The target was a type II toxin-antitoxin system death-on-curing family toxin from a Candidatus Aenigmatarchaeota archaeon.

Target sequence: MTSHLTFENILELNRVLINQFGDGPAEIKDIGTLEFIIDKASMAKDIYREAAILLYEINTKHPFWGGNKRTAFEAAKIFLRSNNIKIKIDYDEALKFINKMASGKITYQKTLEWIKEIVVK

Starting nanobody (VHH), numbered sequentially along the chain: EVQLVESGGGQVETGGSLRLSCQASGSFSSILGMAWFRQRPGKEREFVATIRRSNGKTTYGSSVKGRFTISRDNAKSTVYLQMNSLKPEDTAVYYCYAYGEYSESWGQGTQVTVSS

Predicted structure:
């Protein structure tokens, strides 16, 4: 059975990350955007696609006033780990990839490929 | 590949109504849902409304909820955005958006201008 992140899980994650790293108010910018992202993720056909949707959509659709990059990355990691998927991340490479994604230079398909690359077999 | 063509944009007075249409063509069977986004002057593109293909579930951006209605006509492969009680802050380029399992597509955008 797949453990899914809820709307409230992601909202609280953003609040925690803003508290830890301190960029502006810990407020959702648009509830509908986050609901849209959760709905899209719920239609994923497998765990890897769901993680990729969480990472890509939060990082590119910006449901929050701040911390969208960080929230997207942490949400994907928490989702994978909560579903017993082990990951290994080169942090420098991940940061470059996620920054390119936020600027619109990475597609969803490339995001899915990257998710599969970080999984430990 | 899905191609999206918007229509119905134009100029309208505050309090007025306008109906946008977006016709999808191409590999429509792979689409999971369709949506409207908008880009207001000087702002980044923001979510307006979405409709899920499988069951017609809708979700709205908080600034338009209660005033805008998204709907679809499956026979015409078309989604609509009925915009009522329009305000000057609704002035934007409105983009149709479709998403599927492996892809997303954007339309070219249609301008909506709400005058005082």

All structures and outcomes here came from computational predictions of the binding interface, and none was measured.

## Mutant 1: E101->G/Y102->F

In the binder's CDR3, E101 formed a salt bridge with target K45, while Y102 lay against target R49 and hydrogen-bonded to it. The interaction made by this mutant was predicted to lose a great deal of strength against the starting design.

No reliable binding pose emerged. Removing both a carboxylate and a hydroxyl probably left this basic patch without polar partners, though the two mutations could not be separated.

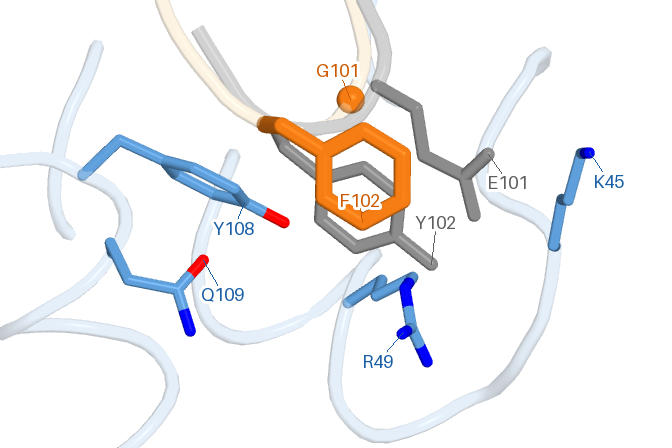
E101->G/Y102->F laid onto the earlier pose near target K45 and R49, with old side chains gray, new ones orange and target residues blue. The close-ups each come from a single predicted structure, whose polar contacts are dashed; the text follows the consensus of the predictions, so the two can differ.

## Mutant 2: G33->M

G33, in CDR1, had no side chain and no consistent contact with the target. Following G33->M, the modelled complex was far more stable, and this became the current lead.

The methionine packed against target F36, K40 and M43, probably filling empty space along that helix with a flexible, nonpolar chain. The pose also shifted. Binder E104 gained a salt bridge to target K40, while binder E44 lost its links to target K29 and H62, and binder K57 its salt bridge to target D39.

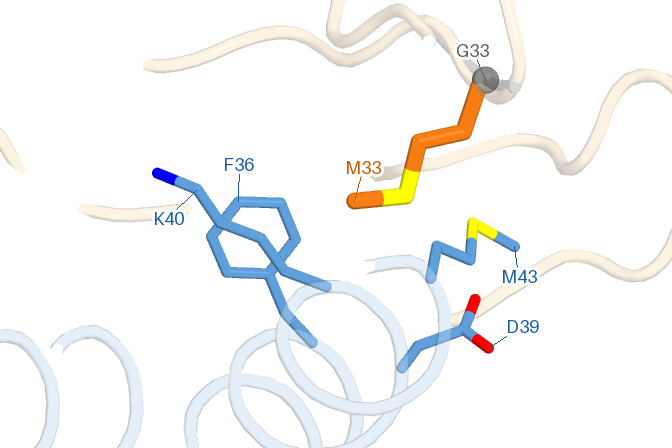
G33->M beside target F36, D39, K40 and M43, with the old binder laid onto the new pose.

## Mutant 3: M33->Q/T59->D

Binder M33 rested on target F36, K40 and M43, and T59 in CDR2 sat against target G32 and E35. The prediction flagged this pair as probably much looser than the current lead.

The mutant could not be placed with confidence. Glutamine would bring a polar amide into a greasy contact, and aspartate would put a negative charge beside target E35. Either could have been responsible.

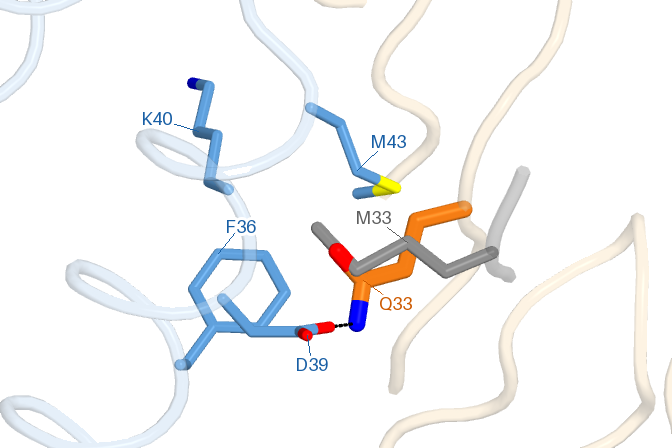
M33->Q with target F36, D39, K40 and M43.

## Mutant 4: M33->I/Y99->L

This pair changed binder M33, with its contacts to target F36, K40 and M43, along with Y99 in CDR3, which leaned on target K40. Set against the current lead, its computed binding was far inferior.

There was no dependable pose to inspect. Both replacements were hydrophobic, so shape was the likelier problem. Isoleucine branches close to the backbone and has less reach than methionine, but this mutant alone could not assign blame.

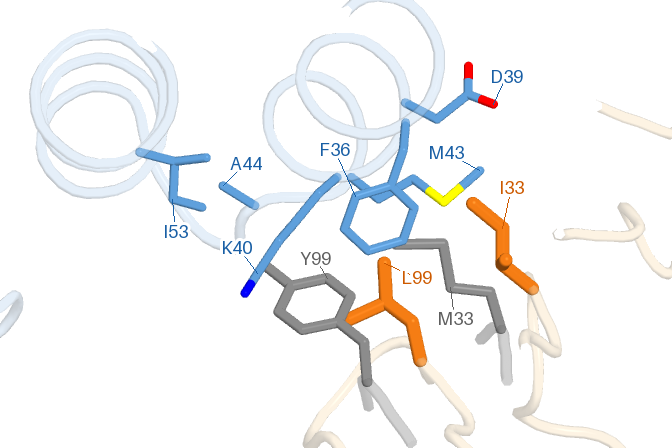
M33->I/Y99->L among target F36, D39, K40, M43, A44 and I53.

## Mutant 5: Y99->R

Here binder Y99, lying against target K40, was changed alone. Adding Y99->R was expected to make binding much weaker.

The prediction did not settle on a trustworthy pose. A plausible reason was that arginine brought positive charge up against the target's lysine, in a spot that had held an uncharged ring.

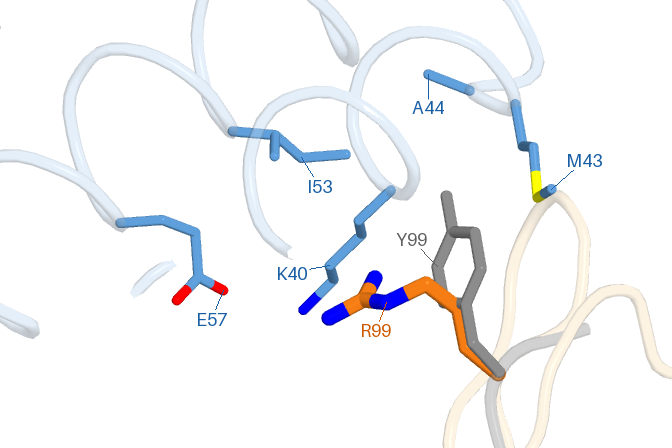
Y99->R laid onto the earlier pose, near target K40, M43, A44, I53 and E57.

## Mutant 6: G56->D/Y102->D

G56 in CDR2 made no lasting target contact, and binder Y102 by now only grazed target K45. Predicted binding after these mutations was improved, tentatively, and both were carried into the current lead.

D102 packed against target K45 and R49 and formed a salt bridge with R49, while D56 stayed clear of the target. An acid meeting a basic patch was the likely explanation, although neither mutation was tested alone. Binder E104 also ended up near the like-charged target E57.

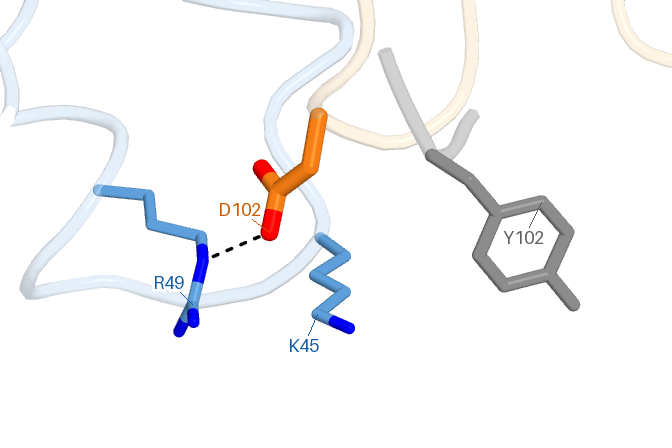
Y102->D beside target K45 and R49, with the old binder laid onto the new pose.

## Mutant 7: T50->S

T50 in CDR2 packed against target F36. The interaction made by the T50->S mutant gained predicted strength over the current lead, so the serine was kept.

S50 only brushed F36, and the contacts did not explain the gain. Dropping a methyl group may have let the target's ring settle more comfortably among the surrounding binder residues.

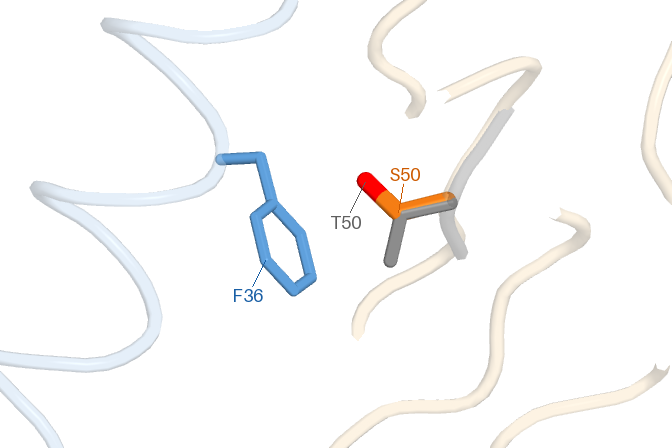
T50->S next to target F36.

## Mutant 8: Y97->L/D102->S

Binder Y97, at the base of CDR3, packed on target F36 and hydrogen-bonded to target K40. Binder D102 lay against target K45 and R49, with a hydrogen bond to the K45 backbone and a salt bridge to R49. Following the two mutations, the complex was predicted to be less stable.

L97 kept the F36 contact but had no hydroxyl for K40, and S102 only skimmed target A44, K45 and R49. Small gains elsewhere, including a hydrogen bond from binder Y99 to the target K40 backbone, apparently did not make up for the combined losses.

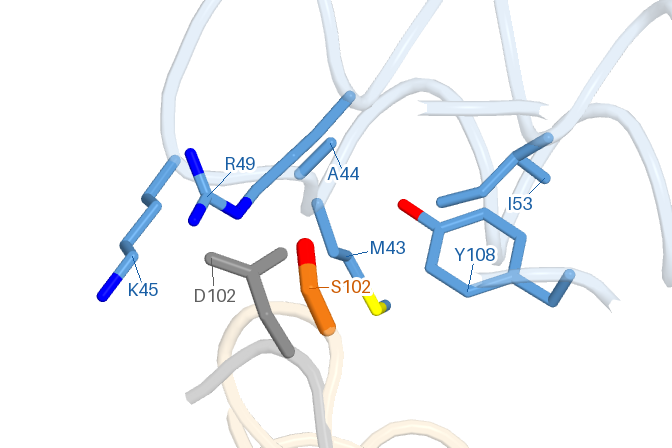
D102->S near target M43, A44, K45, R49, I53 and Y108.

## Mutant 9: Y97->R

Binder Y97 offered its ring to target F36 and its hydroxyl to target K40. The model flagged Y97->R as probably far looser than the current lead.

R97 made no stable target contact, and binder Y99 traded its packing on target M43 for F36. Arginine presumably fit poorly because it lacked the aromatic ring and would repel the lysine that tyrosine had bonded to.

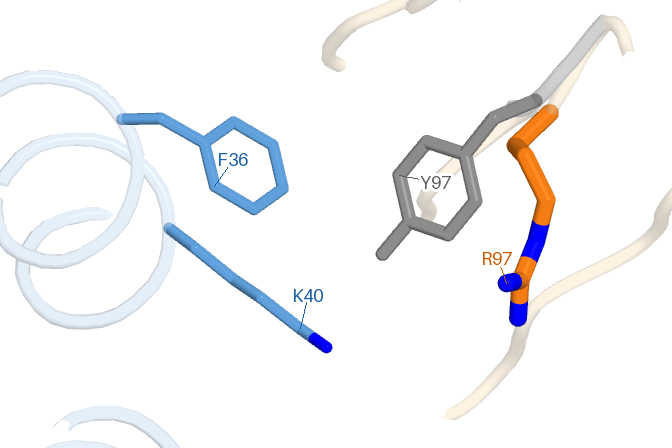
Y97->R with target F36 and K40.

## Mutant 10: Y97->I

The same tyrosine, spanning target F36 and K40, was replaced with a branched hydrophobic residue. Compared with the current lead, the mutant's modelled binding was inferior.

I97 engaged neither residue consistently. Binder Y99 again moved from target M43 to F36, and binder R52 gained a hydrogen bond to target S42. Hydrophobicity alone seemed insufficient at position 97, where tyrosine supplied both reach and a polar tip.

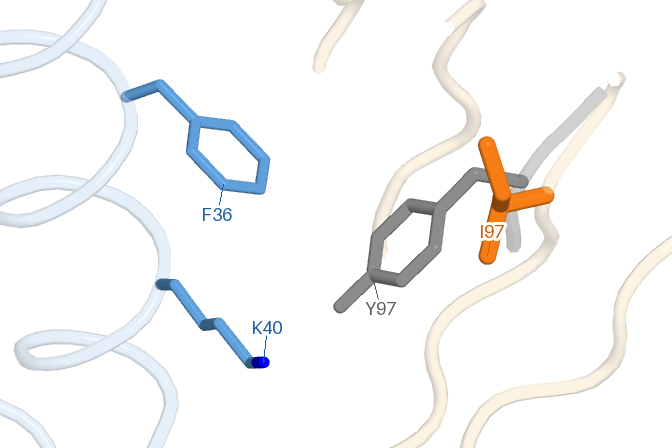
Y97->I with target F36 and K40.

## Mutant 11: Y99->F/E101->P

Binder Y99 packed on target K40 and M43, whereas binder E101 no longer touched the target consistently. Adding both mutations was expected to make binding about the same, and the current lead stayed in place.

F99 preserved the packing, and P101 sat at the edge of contact with target K45. Binder D102 swapped its hydrogen bond to the K45 backbone for a salt bridge with that lysine. The hydroxyl at position 99 appeared dispensable.

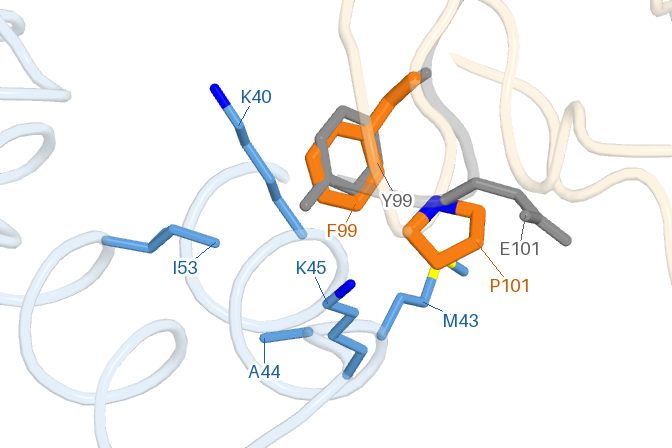
Y99->F/E101->P near target K40, M43, A44, K45 and I53.

## Mutant 12: R53->M/E101->P

Neither R53 in CDR2 nor E101 in CDR3 had a regular partner on the target. Computed binding after the pair was essentially unchanged, tentatively, and neither mutation was kept.

M53 stayed out of contact, and P101 just reached target K45. Binder D102 lost some packing but gained a salt bridge to K45. Both mutated positions probably lay too far outside the interface to matter much.

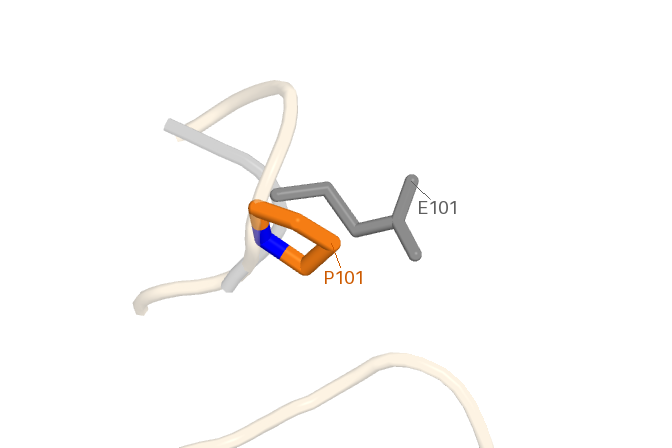
E101->P, with no target residue close enough to be drawn.

## Mutant 13: D102->M

Binder D102 held the target K45 backbone by a hydrogen bond and target R49 by a salt bridge. The interaction made by the D102->M mutant lost predicted strength against the current lead.

M102 packed on K45 but made neither polar interaction and no longer reached R49. This single change suggested that the basic patch rewarded a carboxylate more than nonpolar bulk.

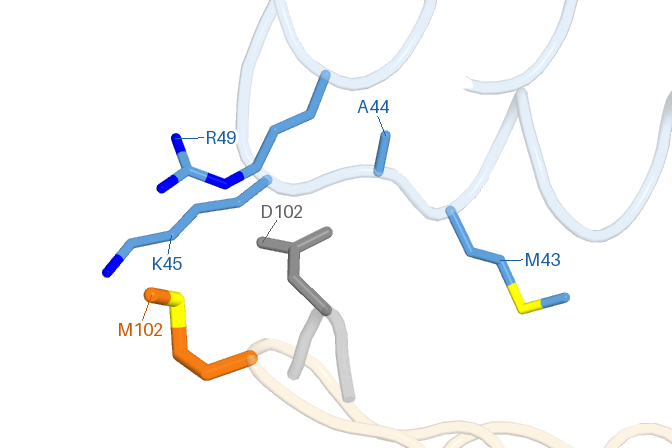
D102->M near target M43, A44, K45 and R49.

## Mutant 14: R52->L/Y99->I

R52 in CDR2 formed a salt bridge with target D39 and lay along target M43, while binder Y99 covered target K40 and M43. Following these mutations, the modelled complex was less stable.

L52 touched D39 without being able to pair with its charge, and I99 reached only K40. The lost salt bridge and reduced packing on M43 were both reasonable causes, and their shares remained unknown.

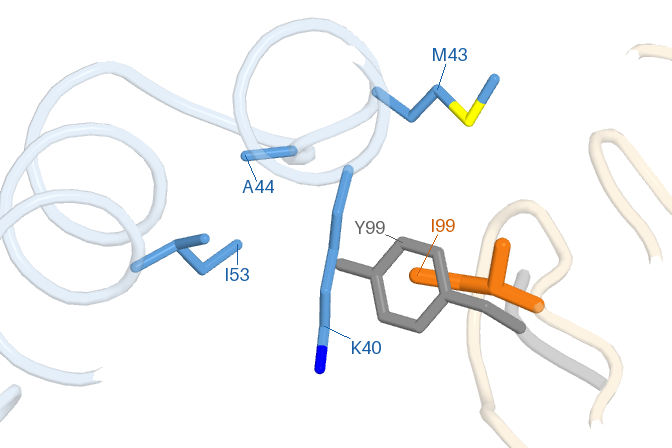
Y99->I with target K40, M43, A44 and I53.

## Mutant 15: S50->R/Y99->H

Binder S50 was in light contact with target F36, and binder Y99 packed on target K40 and M43. This combination was flagged in the prediction as probably much looser than the current lead.

R50 packed on target F36 and D39 and formed a salt bridge with D39, while H99 retained the tyrosine's partners. Those contacts did not account for the drop. Crowding at position 50 and a more polar ring at 99 were possible contributors.

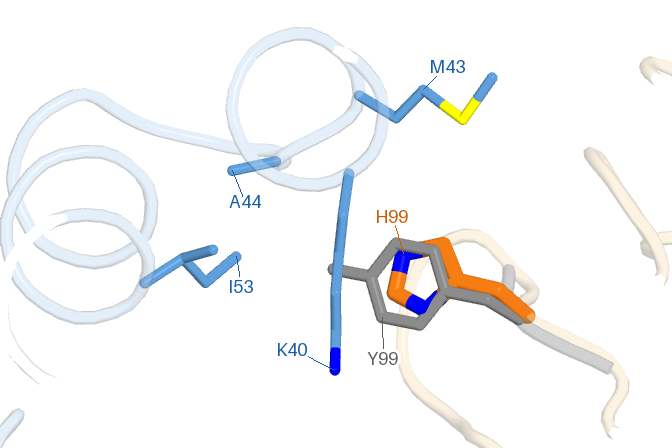
Y99->H with target K40, M43, A44 and I53.

## Mutant 16: Y99->L

Binder Y99, resting on target K40 and M43, was changed to leucine with no other mutation. Against the current lead, predicted binding was practically indistinguishable, so the tyrosine stayed.

L99 packed on the same residues, implying that a suitably shaped nonpolar side chain could stand in for the ring. That pointed to M33->I as the likelier problem in mutant 4, although that mutant was built on an earlier lead.

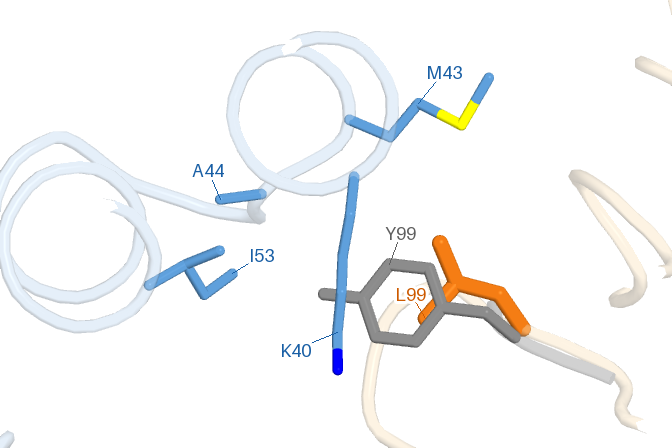
Y99->L with target K40, M43, A44 and I53.

## Mutant 17: S50->R

Binder S50, with its faint contact to target F36, was now mutated alone. Adding S50->R was expected to make binding weaker.

R50 packed on F36 and formed a salt bridge with target D39, but binder R52 lost its packing on target M43. Since R52 already paired with D39, another arginine may mainly have crowded the site, consistent with serine outperforming threonine. The larger drop in mutant 15 suggested that H99 had added a cost in that combination.

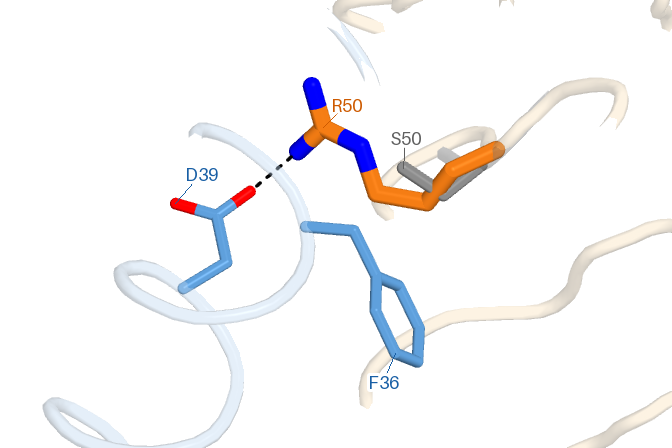
S50->R beside target F36 and D39.

## Mutant 18: E104->D

E104 in CDR3 formed a salt bridge with target K40 but also sat near the negatively charged target E57. Predicted binding after E104->D was about unchanged, tentatively, and the mutation was not kept.

D104 preserved the salt bridge and was no longer close to E57. Binder D102 meanwhile lost its packing and backbone hydrogen bond while gaining a salt bridge to target K45. These shifts may have cancelled out, leaving either acid workable at 104.

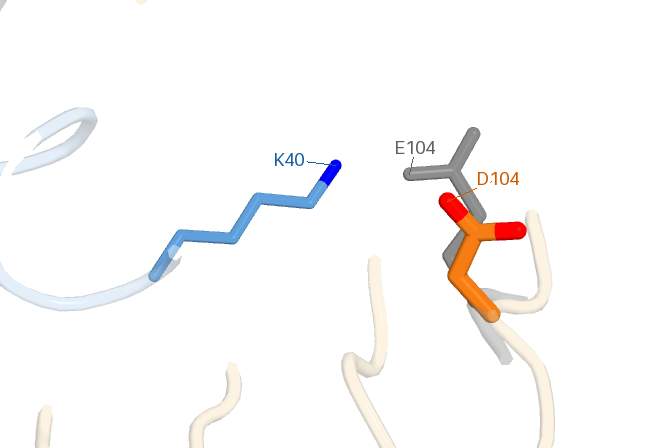
E104->D with target K40.

## What the predictions favored

The best design overall was mutant 7, carrying G33->M/T50->S/G56->D/Y102->D. It had a confidently modelled interface and was predicted to bind far better than the starting nanobody.

Final sequence: EVQLVESGGGQVETGGSLRLSCQASGSFSSILMMAWFRQRPGKEREFVASIRRSNDKTTYGSSVKGRFTISRDNAKSTVYLQMNSLKPEDTAVYYCYAYGEDSESWGQGTQVTVSS

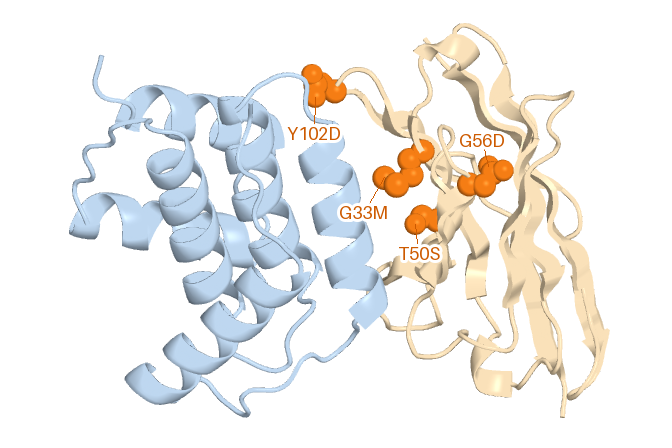
The final complex, with the target pale blue, the binder pale orange and side chains that differ from the start as orange spheres.

The predictions favored nonpolar packing along the target helix bearing F36, K40 and M43. Methionine at binder position 33 gave the largest gain, and tyrosine was preferred at 97, where it reached both F36 and K40. Position 99 accepted tyrosine, leucine or, alongside E101->P, phenylalanine, while position 50 did best with a small serine. Binder L32, F37, F47, T59 and S62 also contacted the target but were never tested alone.

Around that core, the models favored complementary charges: aspartate at binder 102 for target K45 and R49, either acid at 104 for target K40, and binder R52 and K57 facing target D39. Binder positions 53 and 101 appeared tolerant in the final pose. The predictions argued against arginine at 50, 97 or 99, against giving up the acid at 102 and, from paired mutants only, against replacing M33 or R52.